User: Which surface of the target does this minibinder cover? The target is a thioesterase from Gammaproteobacteria, possibly just one domain of it.

Target sequence: MARIQIDYPEQQTIFTHQAILRITDLNYGNHLAHDTLISLIHDARAQMFIAHGHREIDIEGVGIVVADLGICYRAEVFYPDTLTIEVAVDELSRKGGDLIYRVTKNSDGALVALAKTGIVFFDYQERKAVTVPEAFKAIVANATAQA

Starting binder, 63 residues: SEEIIYVDGEKVIVEISVDGDRVTFVFHFEDGEIVVIEVPVDPDEVAEPVVEDGKVSVKVRKR

A model of the two together, with the target as the first chain:
Amino acid sequence: MARIQIDYPEQQTIFTHQAILRITDLNYGNHLAHDTLISLIHDARAQMFIAHGHREIDIEGVGIVVADLGICYRAEVFYPDTLTIEVAVDELSRKGGDLIYRVTKNSDGALVALAKTGIVFFDYQERKAVTVPEAFKAIVANATAQA
Amino acid sequence: SEEIIYVDGEKVIVEISVDGDRVTFVFHFEDGEIVVIEVPVDPDEVAEPVVEDGKVSVKVRKR
Repeated sequence: MARIQIDYPEQQTIFTHQAILRITDLNYGNHLAHDTLISLIHDARAQMFIAHGHREIDIEGVGIVVADLGICYRAEVFYPDTLTIEVAVDELSRKGGDLIYRVTKNSDGALVALAKTGIVFFDYQERKAVTVPEAFKAIVANATAQA
Repeated sequence: SEEIIYVDGEKVIVEISVDGDRVTFVFHFEDGEIVVIEVPVDPDEVAEPVVEDGKVSVKVRKR
């Protein structure tokens, strides 16, 4: 039984990323630390925006703020393994949504972690949350149309 | 700081840290499973761990 409720929405993947572990990504005991995993999922999210010609801090003039985070670790990862990080959108709200991450290790396909970040689109000049940009809606629509 | 909670009789160590307006909870289960929850907390709010049906979450409430 999962100790936290995170469900990956199988039909709503918007991006898939490959992460190559470096020896410095491990803590003592040769395991992937939870703070390292947080950094890897952040990079996967950033790479998703880059792949569409945007930046996490500039999507049609606005950025994102991570409102909350939940992670459940399932399996250990050792150097020199590689990881597949799938990014999905659970449901969009007017000003944000939930991104769900599924992390598997390529050596045996085992589930390493499930994660969730609540994101809010934010105008840093006016310092307020704003409506989800059309560019982000297009990322979601294009990914689900090709599935 | 650290707290101890029990989830279905299992001792769970909870690391709690604050960074600005964010509070991070790291739950360490005996079988090696780790759950991380980070939430924003306003100055007049408190965040506390919650256990329901063998699952952990965090509740934010006014003081």

Advisor: It covers the target strand from Val65 to Tyr73, the adjoining Arg74, a helix carrying His34, and the N-terminal loop around Arg3 and Ile4. The binder's fourth strand pairs with that target strand through backbone hydrogen bonds. All structures and binding effects here are computed, not measured.

User: The starting design is the first baseline. On the binder's fourth strand, Val35 and Ile37 both rest against target Ile4. Verdict on V35I with I37F?

Advisor: Predicted to be beneficial. Both new side chains keep the contact with target Ile4, and binder Ile35 also reaches target Arg3 and Cys72. The larger hydrophobic groups probably fill the space between the target's loop and strand better, though neither can be credited alone. This variant becomes the baseline.

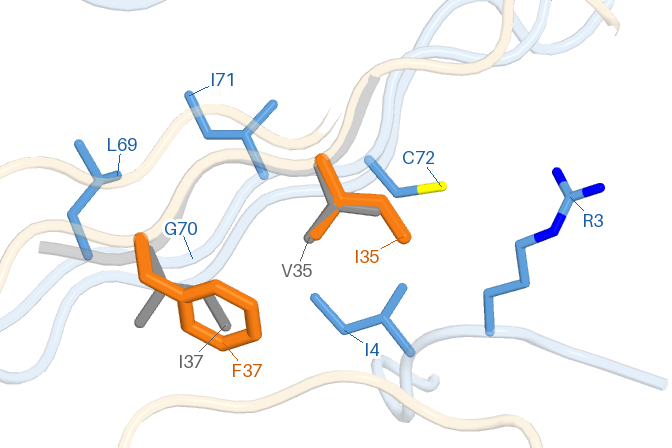
V35I and I37F beside target Arg3, Ile4 and Cys72, with old side chains gray, new ones orange and target residues blue. The close-ups each come from a single predicted structure, whose polar contacts are dashed; only those that persist from model to model count as bonds in the text.

User: Binder Glu33 forms salt bridges with target Arg3 and Arg74 and touches Cys72, while binder Glu38 pairs backbones with target Leu69 and leans on it. Could E33W with E38Q weaken the interaction?

Advisor: Unlikely; the pair is predicted to strengthen it. Binder Trp33 lies against target Met1, Cys72, Tyr73 and Arg74, binder Gln38 keeps its predecessor's contacts, and binder Asp31 gains a backbone hydrogen bond to target Arg74. Broader packing or the removal of charge may help. Both substitutions carry forward.

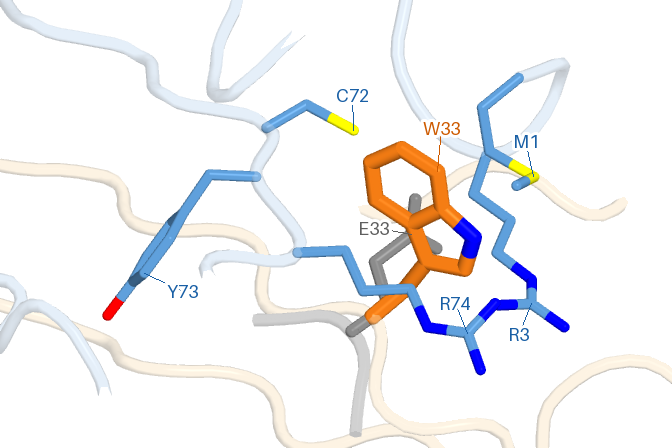
E33W among target Met1, Arg3, Cys72, Tyr73 and Arg74.

User: Besides that new bond, the binder's loop residue Asp31 has a salt bridge to target Arg3. Binder Val36 touches target His34 and pairs with Ile71. Does the D31E, V36L variant lose affinity?

Advisor: Yes, much of the predicted affinity is lost. No reliable binding arrangement emerges, so contacts cannot explain it. The longer side chains may fit poorly. The baseline stays.

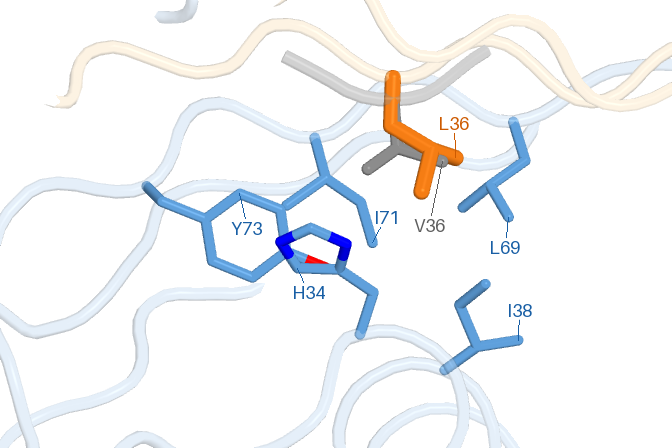
V36L near target His34, Ile71 and Tyr73.

User: Arg22, on the binder's third strand, hydrogen-bonds to the backbone of target Val66, and binder Ile35 sits against target Arg3, Ile4 and Cys72. What's the verdict on R22M with I35K?

Advisor: Unfavourable, with far weaker predicted binding, so neither is kept. The binder's placement becomes uncertain. Methionine cannot replace arginine's side-chain hydrogen bond, and lysine would bring positive charge beside target Arg3; either could be responsible.

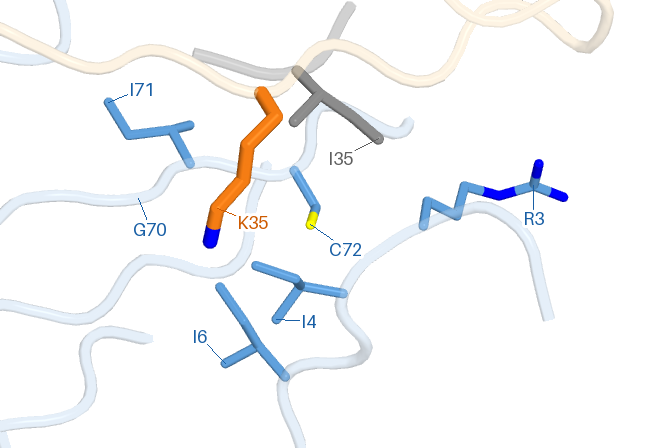
I35K near target Arg3, Ile4 and Cys72.

User: Binder Gln38 pairs with target Leu69, and binder Pro40, further along the strand, grazes target Ala67. Where does the Q38W, P40A variant land relative to the baseline?

Advisor: About on par in the predictions. Binder Trp38 keeps the pairing and reaches target Ile38, binder Trp33 picks up target Leu111, and the alanine makes no lasting contact. The added packing may be offset or simply matter little. The baseline is unchanged.

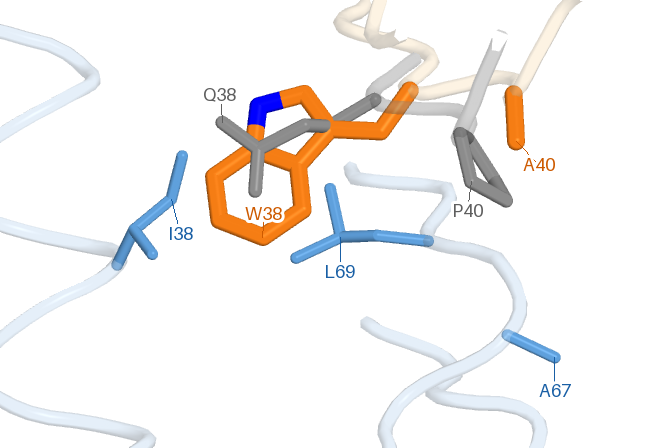
Q38W and P40A beside target Ile38, Ala67 and Leu69.

User: Binder Arg22 bonds to target Val66, while binder Ile34 both pairs with and leans on target Tyr73. Verdict on R22W with I34L?

Advisor: Predicted to be strongly detrimental, so both are dropped. With no trustworthy complex to inspect, the loss of arginine's hydrogen bond and leucine's weaker preference for strands are only possible causes.

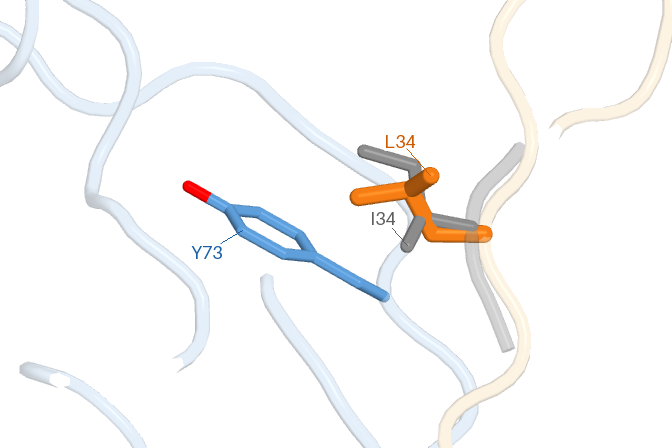
I34L next to target Tyr73.

User: Val26, on the binder's third strand, touches target His34, and binder Ile35 meets target Arg3, Ile4 and Cys72. Could V26T with I35A weaken the interaction?

Advisor: Yes, it is expected to weaken it greatly, and the binder has no well-defined position. Both substitutions remove nonpolar surface from contact sites, a plausible cause. The baseline holds.

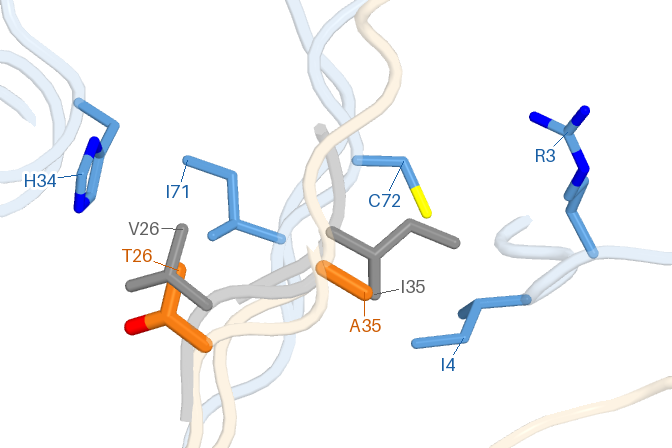
I35A and V26T near target Arg3, Ile4, His34 and Cys72.

User: Binder Phe37 rests on target Ile4, and binder Gln38 on target Leu69. Does the F37W, Q38R variant lose affinity?

Advisor: Yes, computed affinity falls sharply, and neither is adopted. The modelled complex is too uncertain to show why. Tryptophan might be too bulky for the space phenylalanine fills, but the arginine could also be the cause.

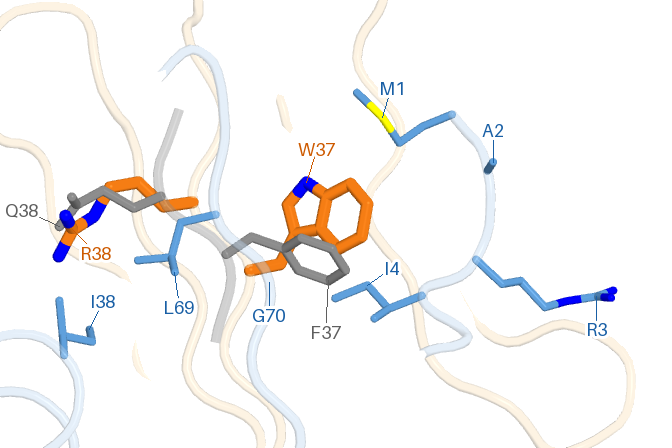
F37W and Q38R near target Ile4, Ile38 and Leu69.

User: Binder Asp31 engages target Arg3 and Arg74, while Val39, on the binder's pairing strand, only brushes target Asp68. What's the verdict on D31E with V39A?

Advisor: Unfavourable, with much weaker modelled binding and no dependable placement. Both variants containing D31E fare badly, suggesting that the loop suits the shorter acid, although each includes another substitution. The baseline stays.

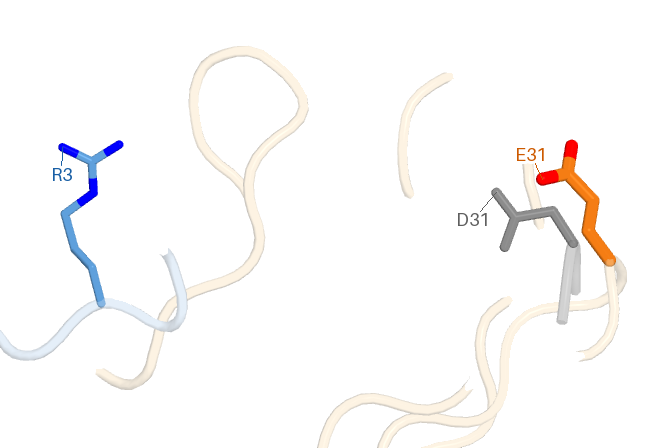
D31E beside target Arg3.

User: Binder Phe37 contacts target Ile4, and Lys55, on the binder's sixth strand, lies along target Ala2 and Arg3. Where does the F37L, K55E variant land relative to the baseline?

Advisor: Far below it in the predictions, so it is set aside. The glutamate keeps lysine's contacts, but binder Leu37 only skims target Ile4, Leu69 and Gly70, and binder Asp31 loses its hydrogen bond to target Arg74. Looser packing without the ring may contribute.

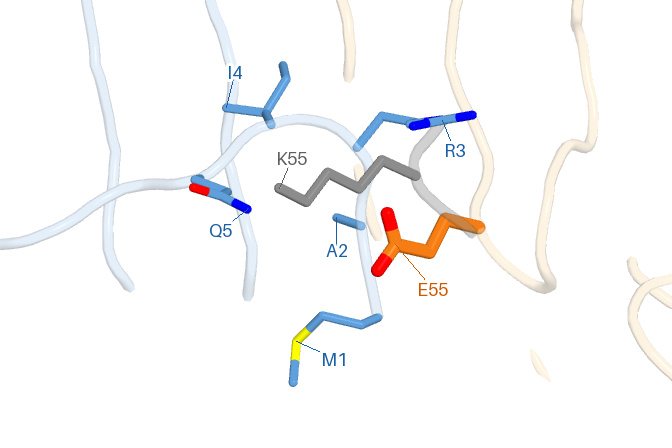
K55E along the target's N-terminal loop, Met1 to Gln5.

User: The binder's loop residue Glu30 has no stable target contact, while its Trp33 covers target Met1, Cys72, Tyr73 and Arg74. Verdict on E30Q with W33E?

Advisor: Beneficial, as predicted for the pair. Binder Glu33 regains its salt bridge to target Arg3, and binder Asp31 adds one to target Arg74. Moving an acid from position 30 to 33 may place charge where the arginines can use it. Since E33W was part of an earlier gain, glutamate is not necessarily better by itself. This variant is the new baseline.

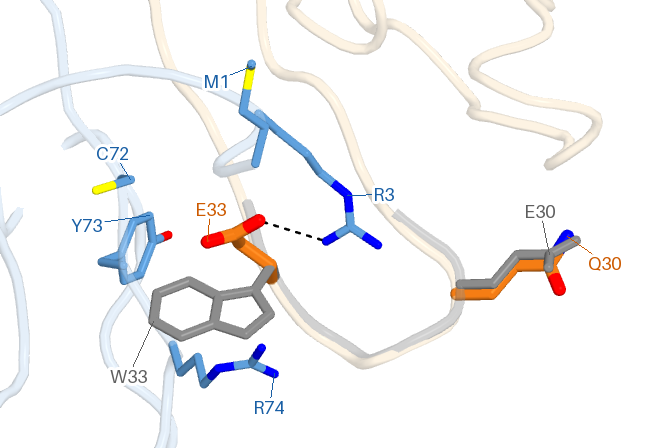
W33E and E30Q near target Arg3, Cys72 and Arg74.

User: Binder Pro40 now rests on target Ala67, and binder Lys55 bonds to the backbone of target Ala2 and touches Arg3. Could P40W with K55W weaken the interaction?

Advisor: Yes, it is predicted to weaken it severely. Binder Trp40 spreads over target Val66 to Asp68, and binder Trp55 over target Ala2 to Gln5. However, binder Arg22 loses its hydrogen bonds to target Val66 and Ala67, as does binder Asp31 to target Arg74. The bulk may displace these anchors. Neither substitution is kept.

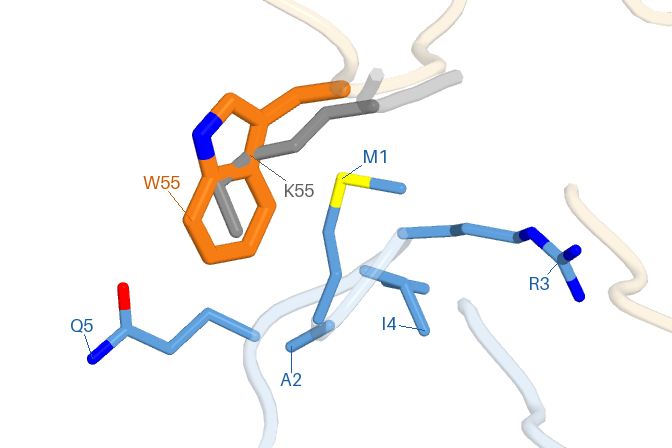
K55W beside target Ala2, Arg3, Ile4 and Gln5.

User: With binder Phe37 on target Ile4 and binder Pro40 on target Ala67, does the F37I, P40K variant lose affinity?

Advisor: Yes, the predicted loss is large. The isoleucine still meets target Ile4, and the lysine touches target Val65 and pairs backbones with Ala67. But binder Arg22 releases target Ala67, and binder Asp31 loses both links to target Arg74, which may outweigh the new contacts. The baseline holds.

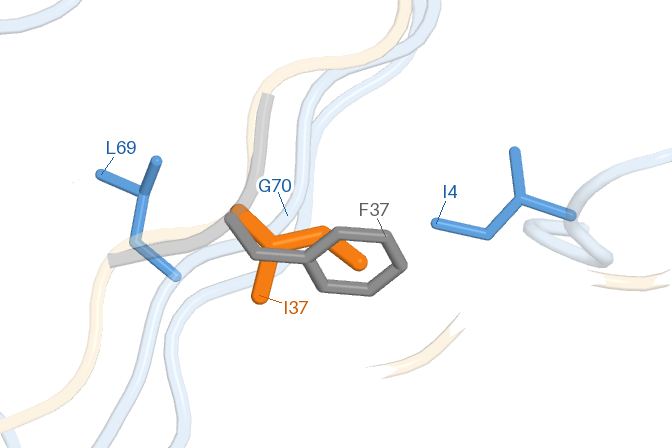
F37I near target Ile4, Leu69 and Gly70.

User: Binder Ile35 fits among target Arg3, Ile4 and Cys72, and binder Pro40 meets target Ala67. What's the verdict on I35L with P40N?

Advisor: Unfavourable, with far weaker computed binding. Leucine keeps the same neighbours, and asparagine bonds to the backbone of target Val66, while binder Arg22 and Asp31 lose their hydrogen bonds to the target. The asparagine may compete with the arginine for that backbone. Both are discarded.

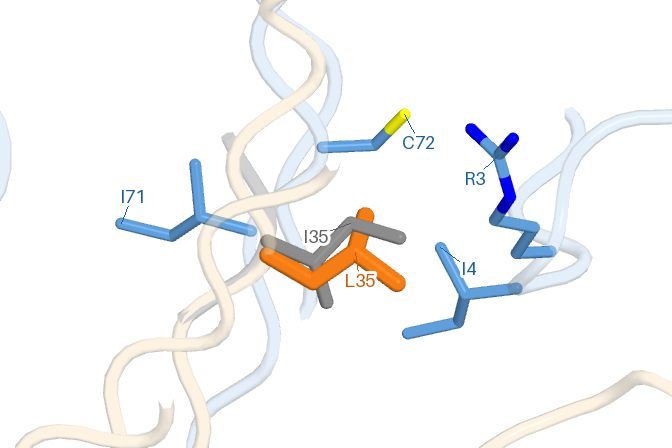
I35L among target Arg3, Ile4, Ile71 and Cys72.

User: On the binder's third strand, Val26 touches target His34 and Phe29 lies against target Arg3. Where does the V26A, F29D variant land relative to the baseline?

Advisor: Far below it in predicted binding, with no clear bound arrangement. An acid near target Arg3 might seem attractive, but both substitutions strip away hydrophobic bulk that may support the interface or the binder's fold. The baseline remains.

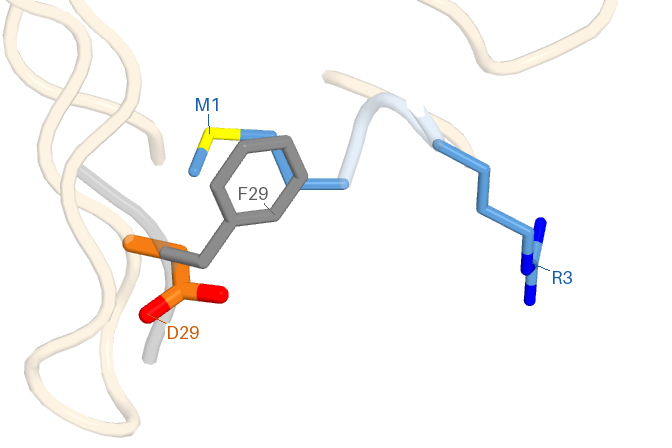
F29D near target Met1 and Arg3.

User: Glu10, on the binder's second strand, forms a salt bridge with target Arg3, and binder Gln38 pairs with target Leu69. Verdict on E10D with Q38I?

Advisor: Highly detrimental in the predictions, so neither carries forward. The isoleucine preserves the contacts with target Leu69, but the aspartate loses the salt bridge, probably because it is too short. Binder Asp31 also lets go of target Arg74, and binder Arg22 of target Ala67.

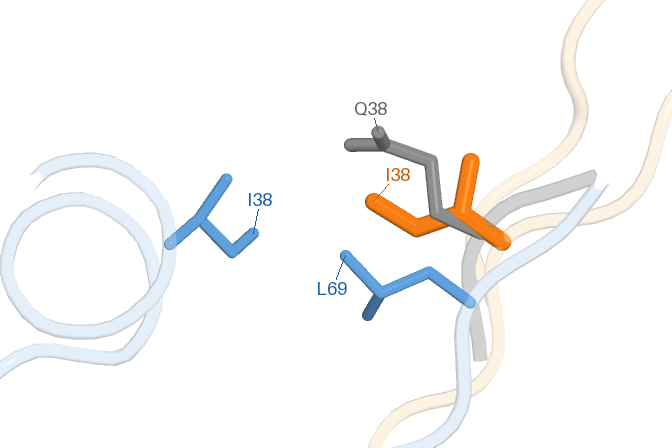
Binder substitution Q38I beside target Ile38 and Leu69.

User: Binder Ile35 contacts target Arg3, Ile4 and Cys72, and Val56, on the binder's sixth strand, pairs backbones with target Arg3. Could I35V with V56I weaken the interaction?

Advisor: Yes, a large weakening is expected. Binder Ile56 keeps the backbone bond, but binder Val35 reaches only target Ile4. That fits the idea that isoleucine's extra carbon at 35 fills useful space, though V56I may share the blame. The baseline stays.

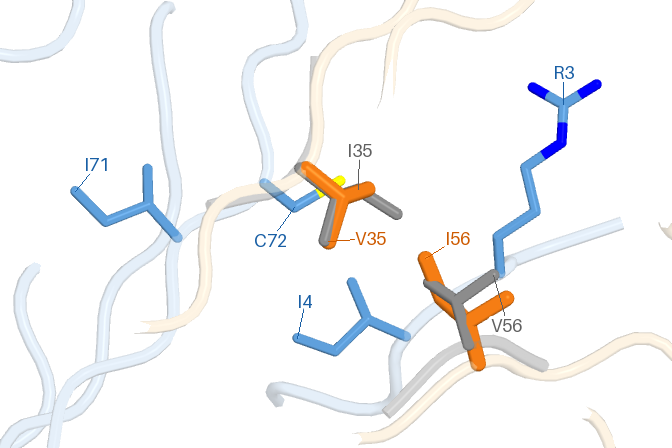
I35V and V56I near target Arg3, Ile4 and Cys72.

User: Binder Arg22 bonds to the backbone of target Val66 and Ala67, and binder Gln38 pairs with target Leu69. Does the R22W, Q38E variant lose affinity?

Advisor: Yes, modelled affinity drops steeply. The tryptophan lies on target Val66 and Asp68 without those hydrogen bonds, and the glutamate keeps the pairing. Target Arg74 gains a salt bridge to binder Glu33 but loses both links to binder Asp31. The new contacts apparently cannot replace the lost polar ones, and neither substitution is kept.

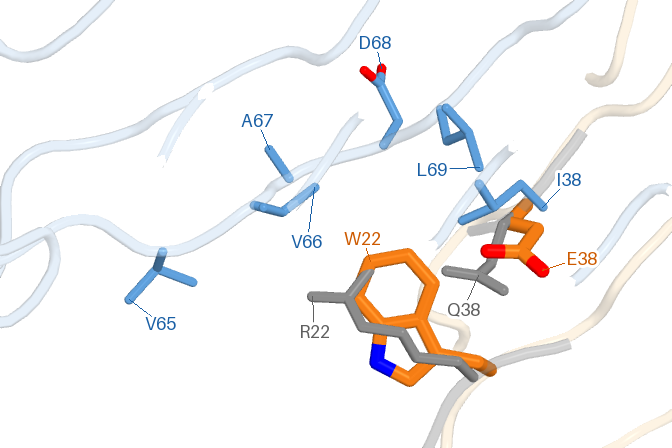
Q38E and R22W along target Val65 to Leu69.

User: Binder Asp31 has salt bridges to target Arg3 and Arg74, plus a backbone hydrogen bond to the latter. Binder Val56 pairs with target Arg3. What's the verdict on D31P with V56E?

Advisor: Unfavourable, with far weaker predicted binding and no credible complex. Proline removes the charge and constrains the loop, while glutamate suits a strand less well than valine, so either could matter. The baseline is retained.

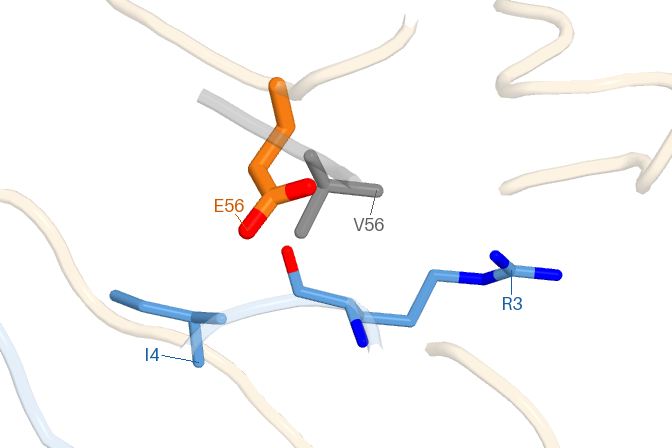
V56E beside target Arg3 and Ile4.

User: Which design is best overall?

Advisor: The one carrying E30Q, V35I, I37F and E38Q, with position 33 back at glutamate. It is predicted to bind far better than the start, and its interface is modelled with confidence.

Final sequence: SEEIIYVDGEKVIVEISVDGDRVTFVFHFQDGEIIVFQVPVDPDEVAEPVVEDGKVSVKVRKR

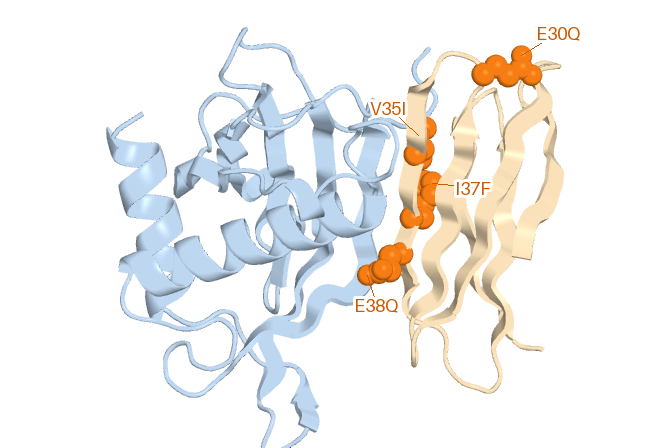
The final complex, with the target pale blue, the binder pale orange and side chains that differ from the start as orange spheres.

User: What does this target want from a binder?

Advisor: The predictions favour backbone pairing, with binder positions 34, 36 and 38 bonded to target Tyr73, Ile71 and Leu69, and position 56 to target Arg3. Around that they favour closely fitting hydrophobic side chains: binder Ile35 and Phe37 on target Ile4, binder Val26 and Val36 on target His34, and binder Ile34 on target Tyr73. Binder position 38 does well with glutamine and accepts tryptophan alongside P40A.

They also favour polar anchors at both ends. At one, binder Glu10, Asp31 and Glu33 offer acids to target Arg3, with binder Phe29 alongside and Asp31 also holding target Arg74. At the other, binder Arg22 bonds to the backbone of target Val66 and Ala67.

Because the substitutions come in pairs, each individual preference is an inference. Within that limit, the predictions argue against shrinking or charging binder Ile35, replacing its Phe37, altering its Asp31, shortening its Glu10, or adding bulk at the expense of its Arg22 hydrogen bonds.